Side-chain swaps in an antibody Fv against a Tatumella histone acetyltransferase

The target is a histone acetyltransferase from Tatumella, possibly one domain of it: MAVKYQKVDPQMDLFEVYKEHMQPFIQDLFGWDEQFQKQGFSRALRREDFRWVIIDDVKAGIIHRQAENENIKISLLVIFRQFQRRGYGYRLMTSLVDSTGAGKTLTWNCLKNNVPALALYDKIEATERTETDYFYCYTYQNPRLVRNQ

The starting binder is an antibody Fv: VH: EVQLVESGAEVKKPGASVKVSCKASGYRFTVSFMHWVRQAPGQRLEWMGWINNNNGDTKYSQKFQDRVTITRDTSASTAYMELSSLRSEDTAIYYCARSRPRVFGNEIITNTGFFDYWGQGTLVTVSS VL: QSALTQPASVSGSPGQSITISCTGTSSDIGDYDYVSWFQQHPGKAPKLMLYDVSNRPSGVSSRFSGSKSGNTASLTISGLQAEDEADYYCSSGTSSNTVVFGGGTKLTVL

Predicted starting complex, target first:
Amino acid sequence: MAVKYQKVDPQMDLFEVYKEHMQPFIQDLFGWDEQFQKQGFSRALRREDFRWVIIDDVKAGIIHRQAENENIKISLLVIFRQFQRRGYGYRLMTSLVDSTGAGKTLTWNCLKNNVPALALYDKIEATERTETDYFYCYTYQNPRLVRNQ
Amino acid sequence: EVQLVESGAEVKKPGASVKVSCKASGYRFTVSFMHWVRQAPGQRLEWMGWINNNNGDTKYSQKFQDRVTITRDTSASTAYMELSSLRSEDTAIYYCARSRPRVFGNEIITNTGFFDYWGQGTLVTVSS
Amino acid sequence: QSALTQPASVSGSPGQSITISCTGTSSDIGDYDYVSWFQQHPGKAPKLMLYDVSNRPSGVSSRFSGSKSGNTASLTISGLQAEDEADYYCSSGTSSNTVVFGGGTKLTVL
Repeated sequence: MAVKYQKVDPQMDLFEVYKEHMQPFIQDLFGWDEQFQKQGFSRALRREDFRWVIIDDVKAGIIHRQAENENIKISLLVIFRQFQRRGYGYRLMTSLVDSTGAGKTLTWNCLKNNVPALALYDKIEATERTETDYFYCYTYQNPRLVRNQ
Repeated sequence: EVQLVESGAEVKKPGASVKVSCKASGYRFTVSFMHWVRQAPGQRLEWMGWINNNNGDTKYSQKFQDRVTITRDTSASTAYMELSSLRSEDTAIYYCARSRPRVFGNEIITNTGFFDYWGQGTLVTVSS
Repeated sequence: QSALTQPASVSGSPGQSITISCTGTSSDIGDYDYVSWFQQHPGKAPKLMLYDVSNRPSGVSSRFSGSKSGNTASLTISGLQAEDEADYYCSSGTSSNTVVFGGGTKLTVL
């Protein structure tokens, strides 16, 4: 079944979804500061850019994407725990890569201690993976751009 | 207990360089930023720059960028600040100050300015 | 990079409350909640009193509180005590990934 997207409900507590997903990894490396995280969330992650991820007719997760000229940045990608380990993350990422048009890129970062997410992302045919201080940074570039001469 | 211990006072002539050290203890050095802040006698605090102790990336204030170099030695848990082409107006106390890396989502936030521990200060006197 | 603007001095009597202002621009205090306040006694290194506008580090008295409105942050000290007499500096992060300090405020307890 194709991956579908739907606007999230106006009253959905998106910060709690973010916290449940990210807190274990941030706490492990840096400690969790609730006020700092809430301020960052409200500043950086526009509510209008959140979508339900619908796979097999179920709301399997949440995604946040930001358009940046010729690039789409995945800011947050969550597959809810009850739907994990069913290949939904792989289907979602494959769909995002396949929908990346000519002359476009798709980028995302992952904390180095987020082992489950790294296992998923390392299966994706990204064009490049680079390493920074605490993150692996992934880029997919449509082959047409790379192969034009 | 977190401690930052700076090297001893220095007396220099104009045109020389000085290198101040800041040895950290009581925490994981590579999970931190080190900032350098100076204070001339009777003057305000003045931010000079930071280093990310994890990867060595630096950012300098525009005022000092041509003369300051900040480095670290992770095996010694020590940060260094070197100021070259010294002038008499560089006479000041030089502080190191720690900040912890702040992360939101999958991004490091580098402009928080959250200096929770300070060194004791190193007096550098520049006189002819 | 311009310094943040603080009053040169403020004074108060024991038990009173005082407020110290710190004014910047949209590229620092206006856009960022990364305002810190430092206390400095003569001959000593600065001590962090508040961060992220209003958060107190462990061991800092609840008499110290902070707020922000627009481009101006404020430090309020309630129940003023003799040991509060010191210099106070604000700082903020900037859009250029740098840090800027205020000019400092001398607090006198009369």

Binder residues carry H: or L: for the heavy or light chain, target residues have no prefix, and numbering is sequential along each chain. All structures and binding effects here are computed, not measured.

The site spans helices bearing Phe30, Phe36 and Gly40, strands bearing Lys73, Ser75 and Asn109, and the loop at Asp133 and Tyr134. CDR-H3 reaches all three regions, CDR-H2 meets the loop, and the light chain lies along Phe36, Gln39 and Arg43. Each step alters the running best, initially the starting Fv.

Step 1 makes L:Tyr51Lys, and with it in the sequence, predicted affinity is about unchanged. The framework tyrosine only grazes target Asp33, whereas lysine forms a salt bridge with it. The cost of desolvating the charges may cancel their attraction. The swap is not kept.

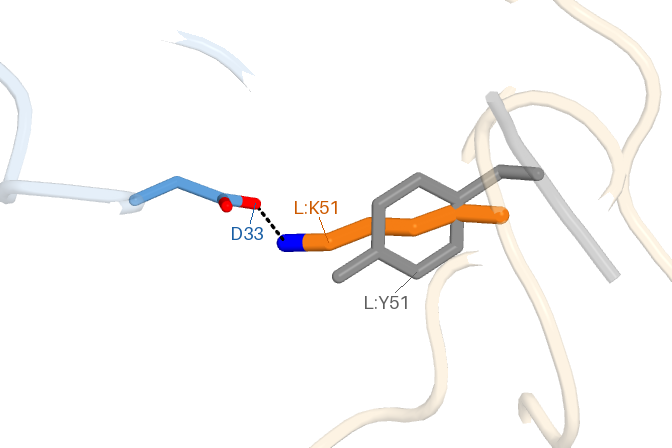
L:Tyr51Lys beside Asp33, with the old side chain in gray, the new one in orange and the target in blue. Only one of the repeated predictions is pictured each time, with dashes for its possible hydrogen bonds; only those that persist from model to model count as bonds in the text.

Step 2 combines H:Asn54Gly with H:Glu107Arg, and this binder is expected to bind far less strongly. Glycine gives up the CDR-H2 packing against Asp133 and Tyr134. In CDR-H3, arginine reaches Ser75 and the Ala44 backbone, but replaces a salt bridge to Lys73 with two neighboring positive charges. Either change could be responsible, and both are dropped.

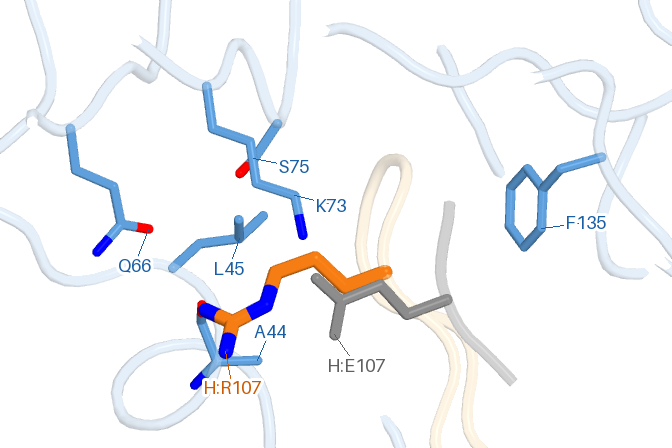
H:Glu107Arg with Ala44, Lys73 and Ser75.

Step 3 tries L:Asp33Pro, whose modelled interface is likely worse than that of the running best. The CDR-L1 aspartate rests against Gln39, while proline makes no lasting contact and may also constrain the loop. Aspartate stays.

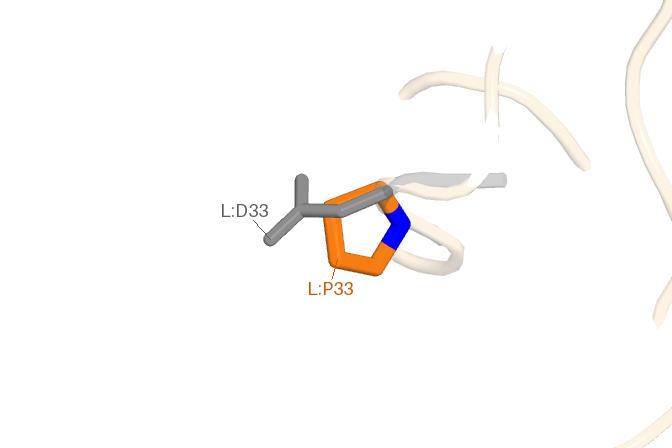
L:Asp33Pro, with the old binder laid onto the new pose and no target residue near enough to draw.

Step 4 introduces L:Asn55Ile, which, per the model, probably lowers affinity. The CDR-L2 asparagine hardly reaches target Asp33 and Gln35. Isoleucine lies against Gln35 and Gln39, while H:Val103 loses Phe135. A hydrophobic group may be a poor partner for two polar amides, and it is discarded.

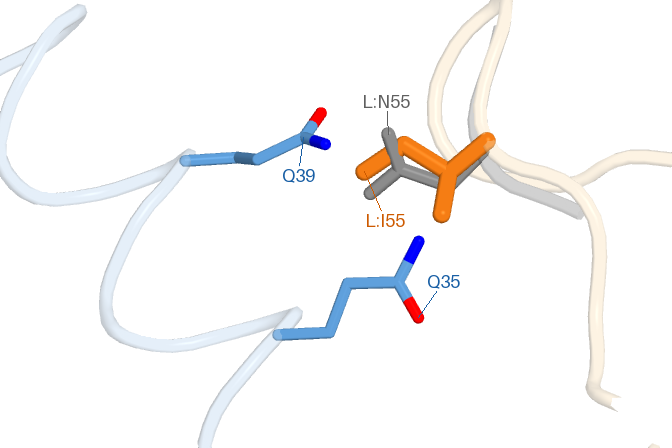
L:Asn55Ile with Gln35 and Gln39, the old binder overlaid on the new pose.

Step 5 pairs H:Asn54Lys with H:Ile108Met, and once both are present, predicted affinity is higher. Lysine preserves the packing on Asp133 and Tyr134, and the flexible methionine in CDR-H3 touches Phe135 as well as Tyr134. The pose shifts: H:Arg100 forms a salt bridge with target Asp33 and H:Arg28 bonds to the Leu29 backbone, although some CDR-H3 packing is lost. Neither swap can be credited alone, and both enter the running best.

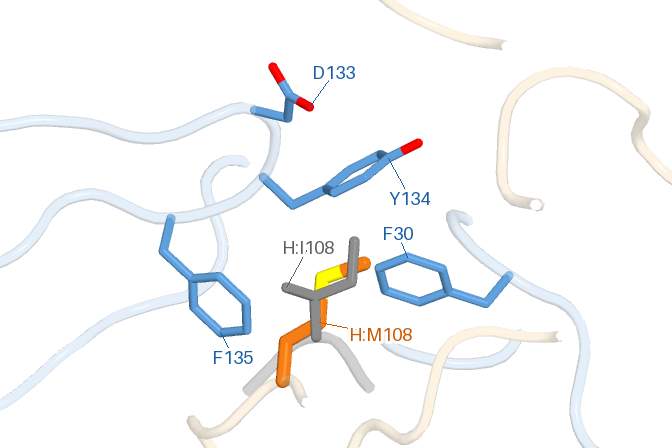
H:Ile108Met with Phe30, Asp133, Tyr134 and Phe135.

Step 6 applies H:Phe104Ser and L:Arg56Tyr, and the Fv is predicted to bind much less strongly. The CDR-H3 phenylalanine covers Phe36, Gln37, Gly40 and Ala44, whereas serine offers only a hydrogen bond to the Gly40 backbone. In CDR-L2, tyrosine keeps a backbone bond to Gln35 but loses that to Gln39. The missing ring is a plausible cause, though this pair cannot establish it. Neither swap is kept here.

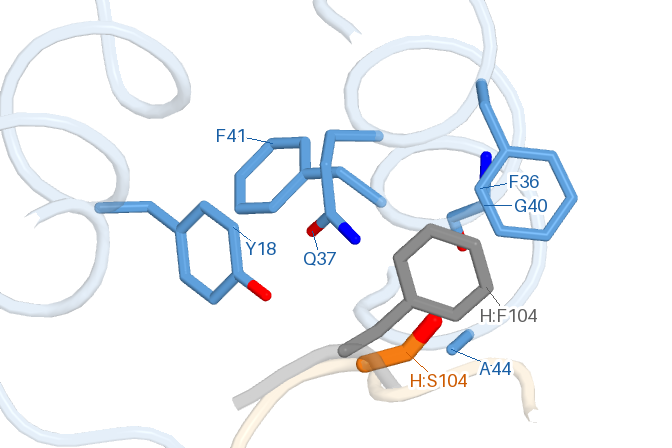
H:Phe104Ser with Phe36, Gln37, Gly40 and Ala44.

Step 7 joins H:Asn106Arg to L:Asp52Tyr, giving a computed interface likely worse than that of the running best. In CDR-H3, arginine still touches Asn109 but loses the hydrogen bonds to it and to Ser75. In CDR-L2, tyrosine trades a backbone bond to Arg43 for packing on Phe36 and Gln39. The pose also moves, obscuring the cause, and the pair is set aside.

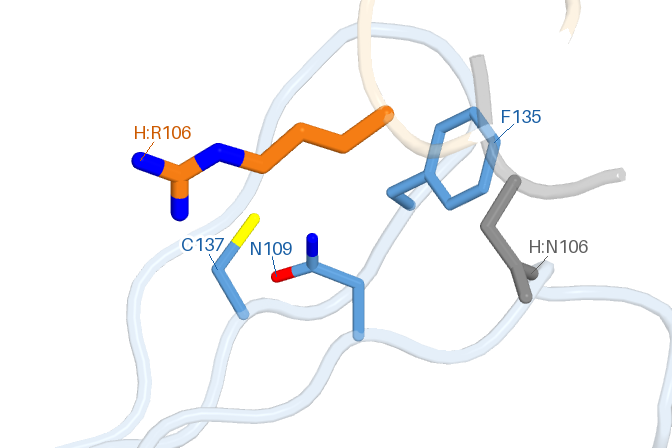
H:Asn106Arg with Asn109, Phe135 and Cys137, the old binder overlaid on the new pose.

Step 8 makes L:Arg56Ser, which the model suggests has little effect on affinity. Both residues bond to Gln35 and Gln39 through their backbone, so the arginine side chain appears dispensable. The running best is unchanged.

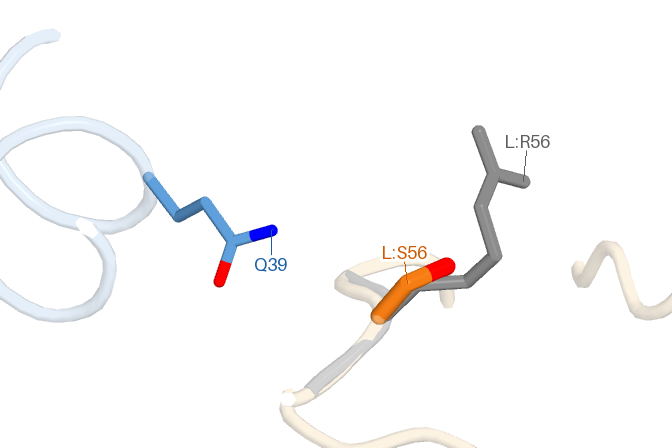
L:Arg56Ser beside Gln39.

Step 9 takes L:Arg56Tyr alone, and with it in place, predicted affinity is higher. The backbone bonds to Gln35 and Gln39 persist and L:Tyr51 loses a hydrogen bond to Gln39, so the contacts do not explain the gain. The swap is carried forward, and it points to H:Phe104Ser as the damaging change in step 6.

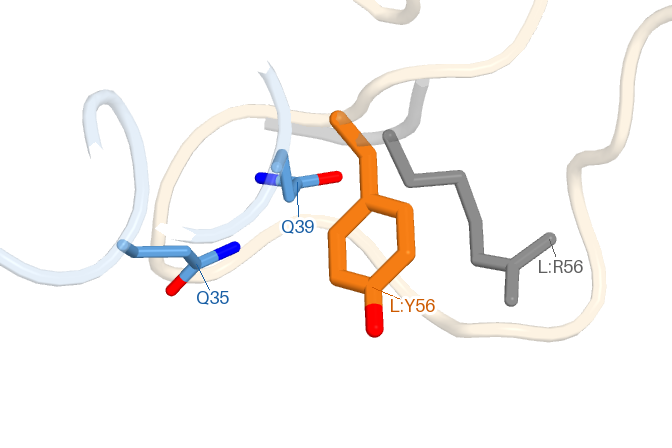
L:Arg56Tyr with Gln35 and Gln39.

Step 10 brings in H:Thr30Val and H:Asn106Met, and binding is expected to weaken. In CDR-H1, the backbone bond to Tyr134 disappears. Methionine retains the packing and its own backbone bond to Asn109, but loses the Ser75 bonds and has no side-chain amide to offer the target backbone. Both losses may contribute, and neither swap is retained.

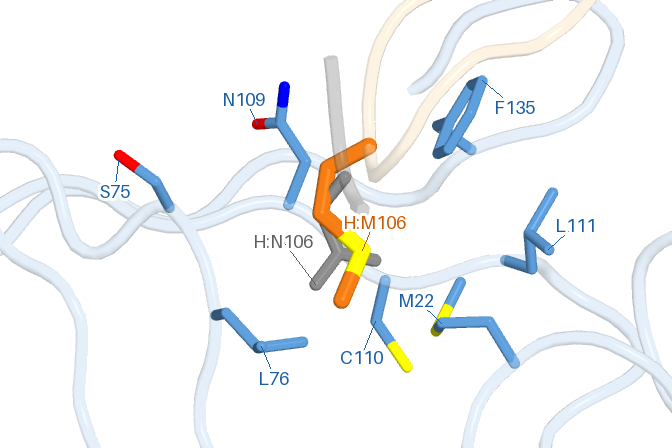
H:Asn106Met with Met22, Ser75, Asn109 and Phe135.

Step 11 tests H:Asn106His alone, and its modelled interface is likely poorer than that of the running best. Histidine adds packing against Met22 and Phe135, yet gives up the bonds to the Ser75 and Asn109 backbones. Arginine and methionine also lose Ser75, suggesting that a compact, well-placed amide matters more here than extra surface. Asparagine stays.

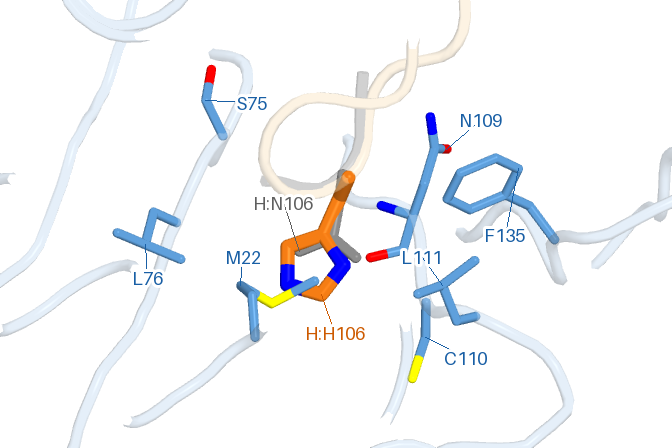
H:Asn106His with Met22, Ser75, Asn109 and Phe135.

Step 12 makes H:Val103Phe in CDR-H3, which, per the model, probably lowers affinity sharply. Valine nestles against Ile26 and Phe30 while its backbone bonds to Gln37. Phenylalanine keeps Phe30 and reaches Phe135, but loses Ile26 and the bond, and neighboring H:Phe104 leaves Phe36 and Gln37. The ring seems too bulky for the loop to seat as before, so valine remains.

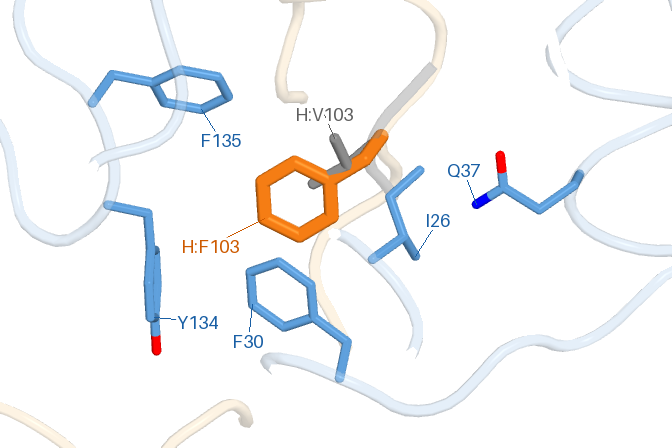
H:Val103Phe with Ile26, Phe30, Gln37 and Phe135.

Step 13 combines H:Gly105Glu and L:Asp33His, and predicted affinity is then far lower. Glutamate keeps the CDR-H3 backbone bond to Tyr18 and touches Ser75, but H:Asn106 loses its backbone pairing with Ser75, hinting at crowding. Histidine lies against Arg43 as aspartate does. The effects cannot be separated, and both swaps are dropped.

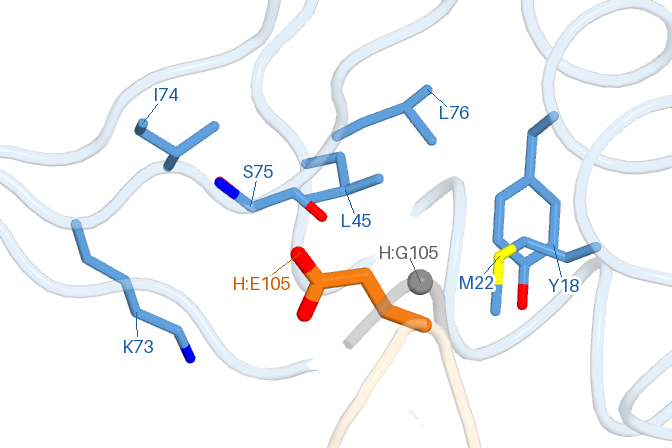
H:Gly105Glu with Tyr18, Lys73 and Ser75.

Step 14 couples H:Phe104Ser with L:Pro57Thr, and the binder is expected to hold the target far less strongly. Serine contacts only Gly40, abandoning the rest of the patch beneath the ring. In CDR-L2, threonine loses proline's faint contact with Gln35, and L:Tyr56 loses its bond to Gln39. The result agrees with step 6 on the likely importance of H:Phe104, and the pair is discarded.

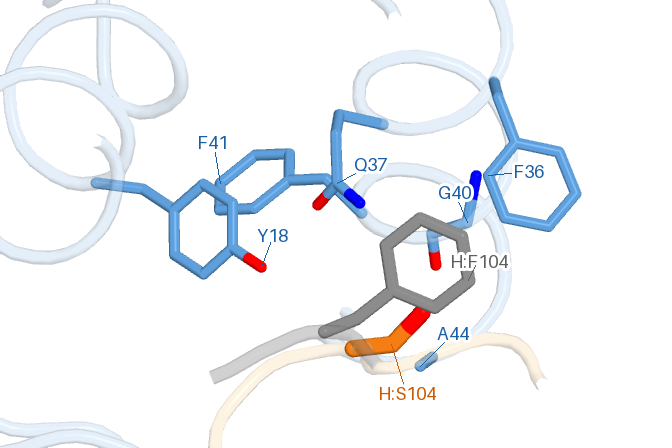
H:Phe104Ser with Tyr18, Phe36, Gly40 and Ala44.

Step 15 makes H:Pro101His and H:Glu107Gln, both in CDR-H3, and the computed interface is likely better than that of the running best. Histidine exchanges proline's contact with Phe30 for packing and a hydrogen bond with Tyr134. Glutamine replaces the Lys73 salt bridge with a hydrogen bond and also bonds to the Ala44 backbone, as an amide can both accept and donate. The share of each is unknown, and both are carried forward.

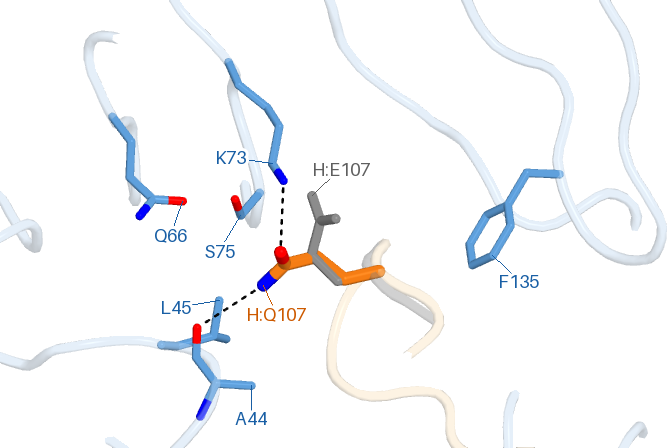
H:Glu107Gln with Ala44, Lys73 and Ser75.

Step 16 applies L:Asp33Gln and L:Asp52Thr, which the model suggests reduce affinity. Glutamine loses the salt bridge to Arg43, and threonine contacts Gln39 in place of the backbone bond to Arg43. Removing two acids near this arginine plausibly explains the decline, though neither is isolated. Both aspartates stay.

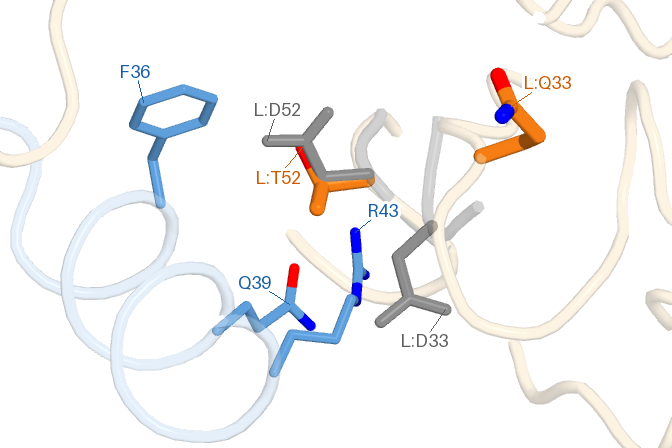
L:Asp52Thr and L:Asp33Gln with Phe36, Gln39 and Arg43, the old binder overlaid on the new pose.

The overall best design carries H:Asn54Lys, H:Pro101His, H:Glu107Gln, H:Ile108Met and L:Arg56Tyr. It is predicted to be far better than the start, and its interface is modelled with confidence.

Its sequence is: VH: EVQLVESGAEVKKPGASVKVSCKASGYRFTVSFMHWVRQAPGQRLEWMGWINNKNGDTKYSQKFQDRVTITRDTSASTAYMELSSLRSEDTAIYYCARSRHRVFGNQMITNTGFFDYWGQGTLVTVSS VL: QSALTQPASVSGSPGQSITISCTGTSSDIGDYDYVSWFQQHPGKAPKLMLYDVSNYPSGVSSRFSGSKSGNTASLTISGLQAEDEADYYCSSGTSSNTVVFGGGTKLTVL

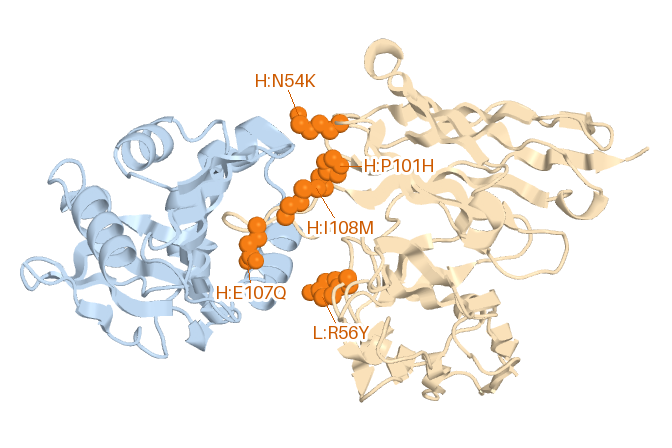
The final complex, with the target in pale blue, the binder in pale orange and side chains that differ from the start as orange spheres.

Against this target, the predictions favor an interface carried by CDR-H3: a small hydrophobic side chain at H:103 beside Phe30, an aromatic ring at H:104 over Gly40, probably glycine at H:105, and asparagine at H:106 beside Ser75 and Asn109. On evidence from paired swaps, they also favor histidine at H:101, methionine at H:108 and lysine at H:54 around Tyr134, with glutamine at H:107 facing Lys73. On the light chain, they favor tyrosine at L:56, polar asparagine at L:55 and, less certainly, aspartates at L:33 and L:52 near Arg43. They disfavor added bulk at H:103 or H:106, loss of the H:104 ring, proline at L:33 and possibly a positive charge beside Lys73.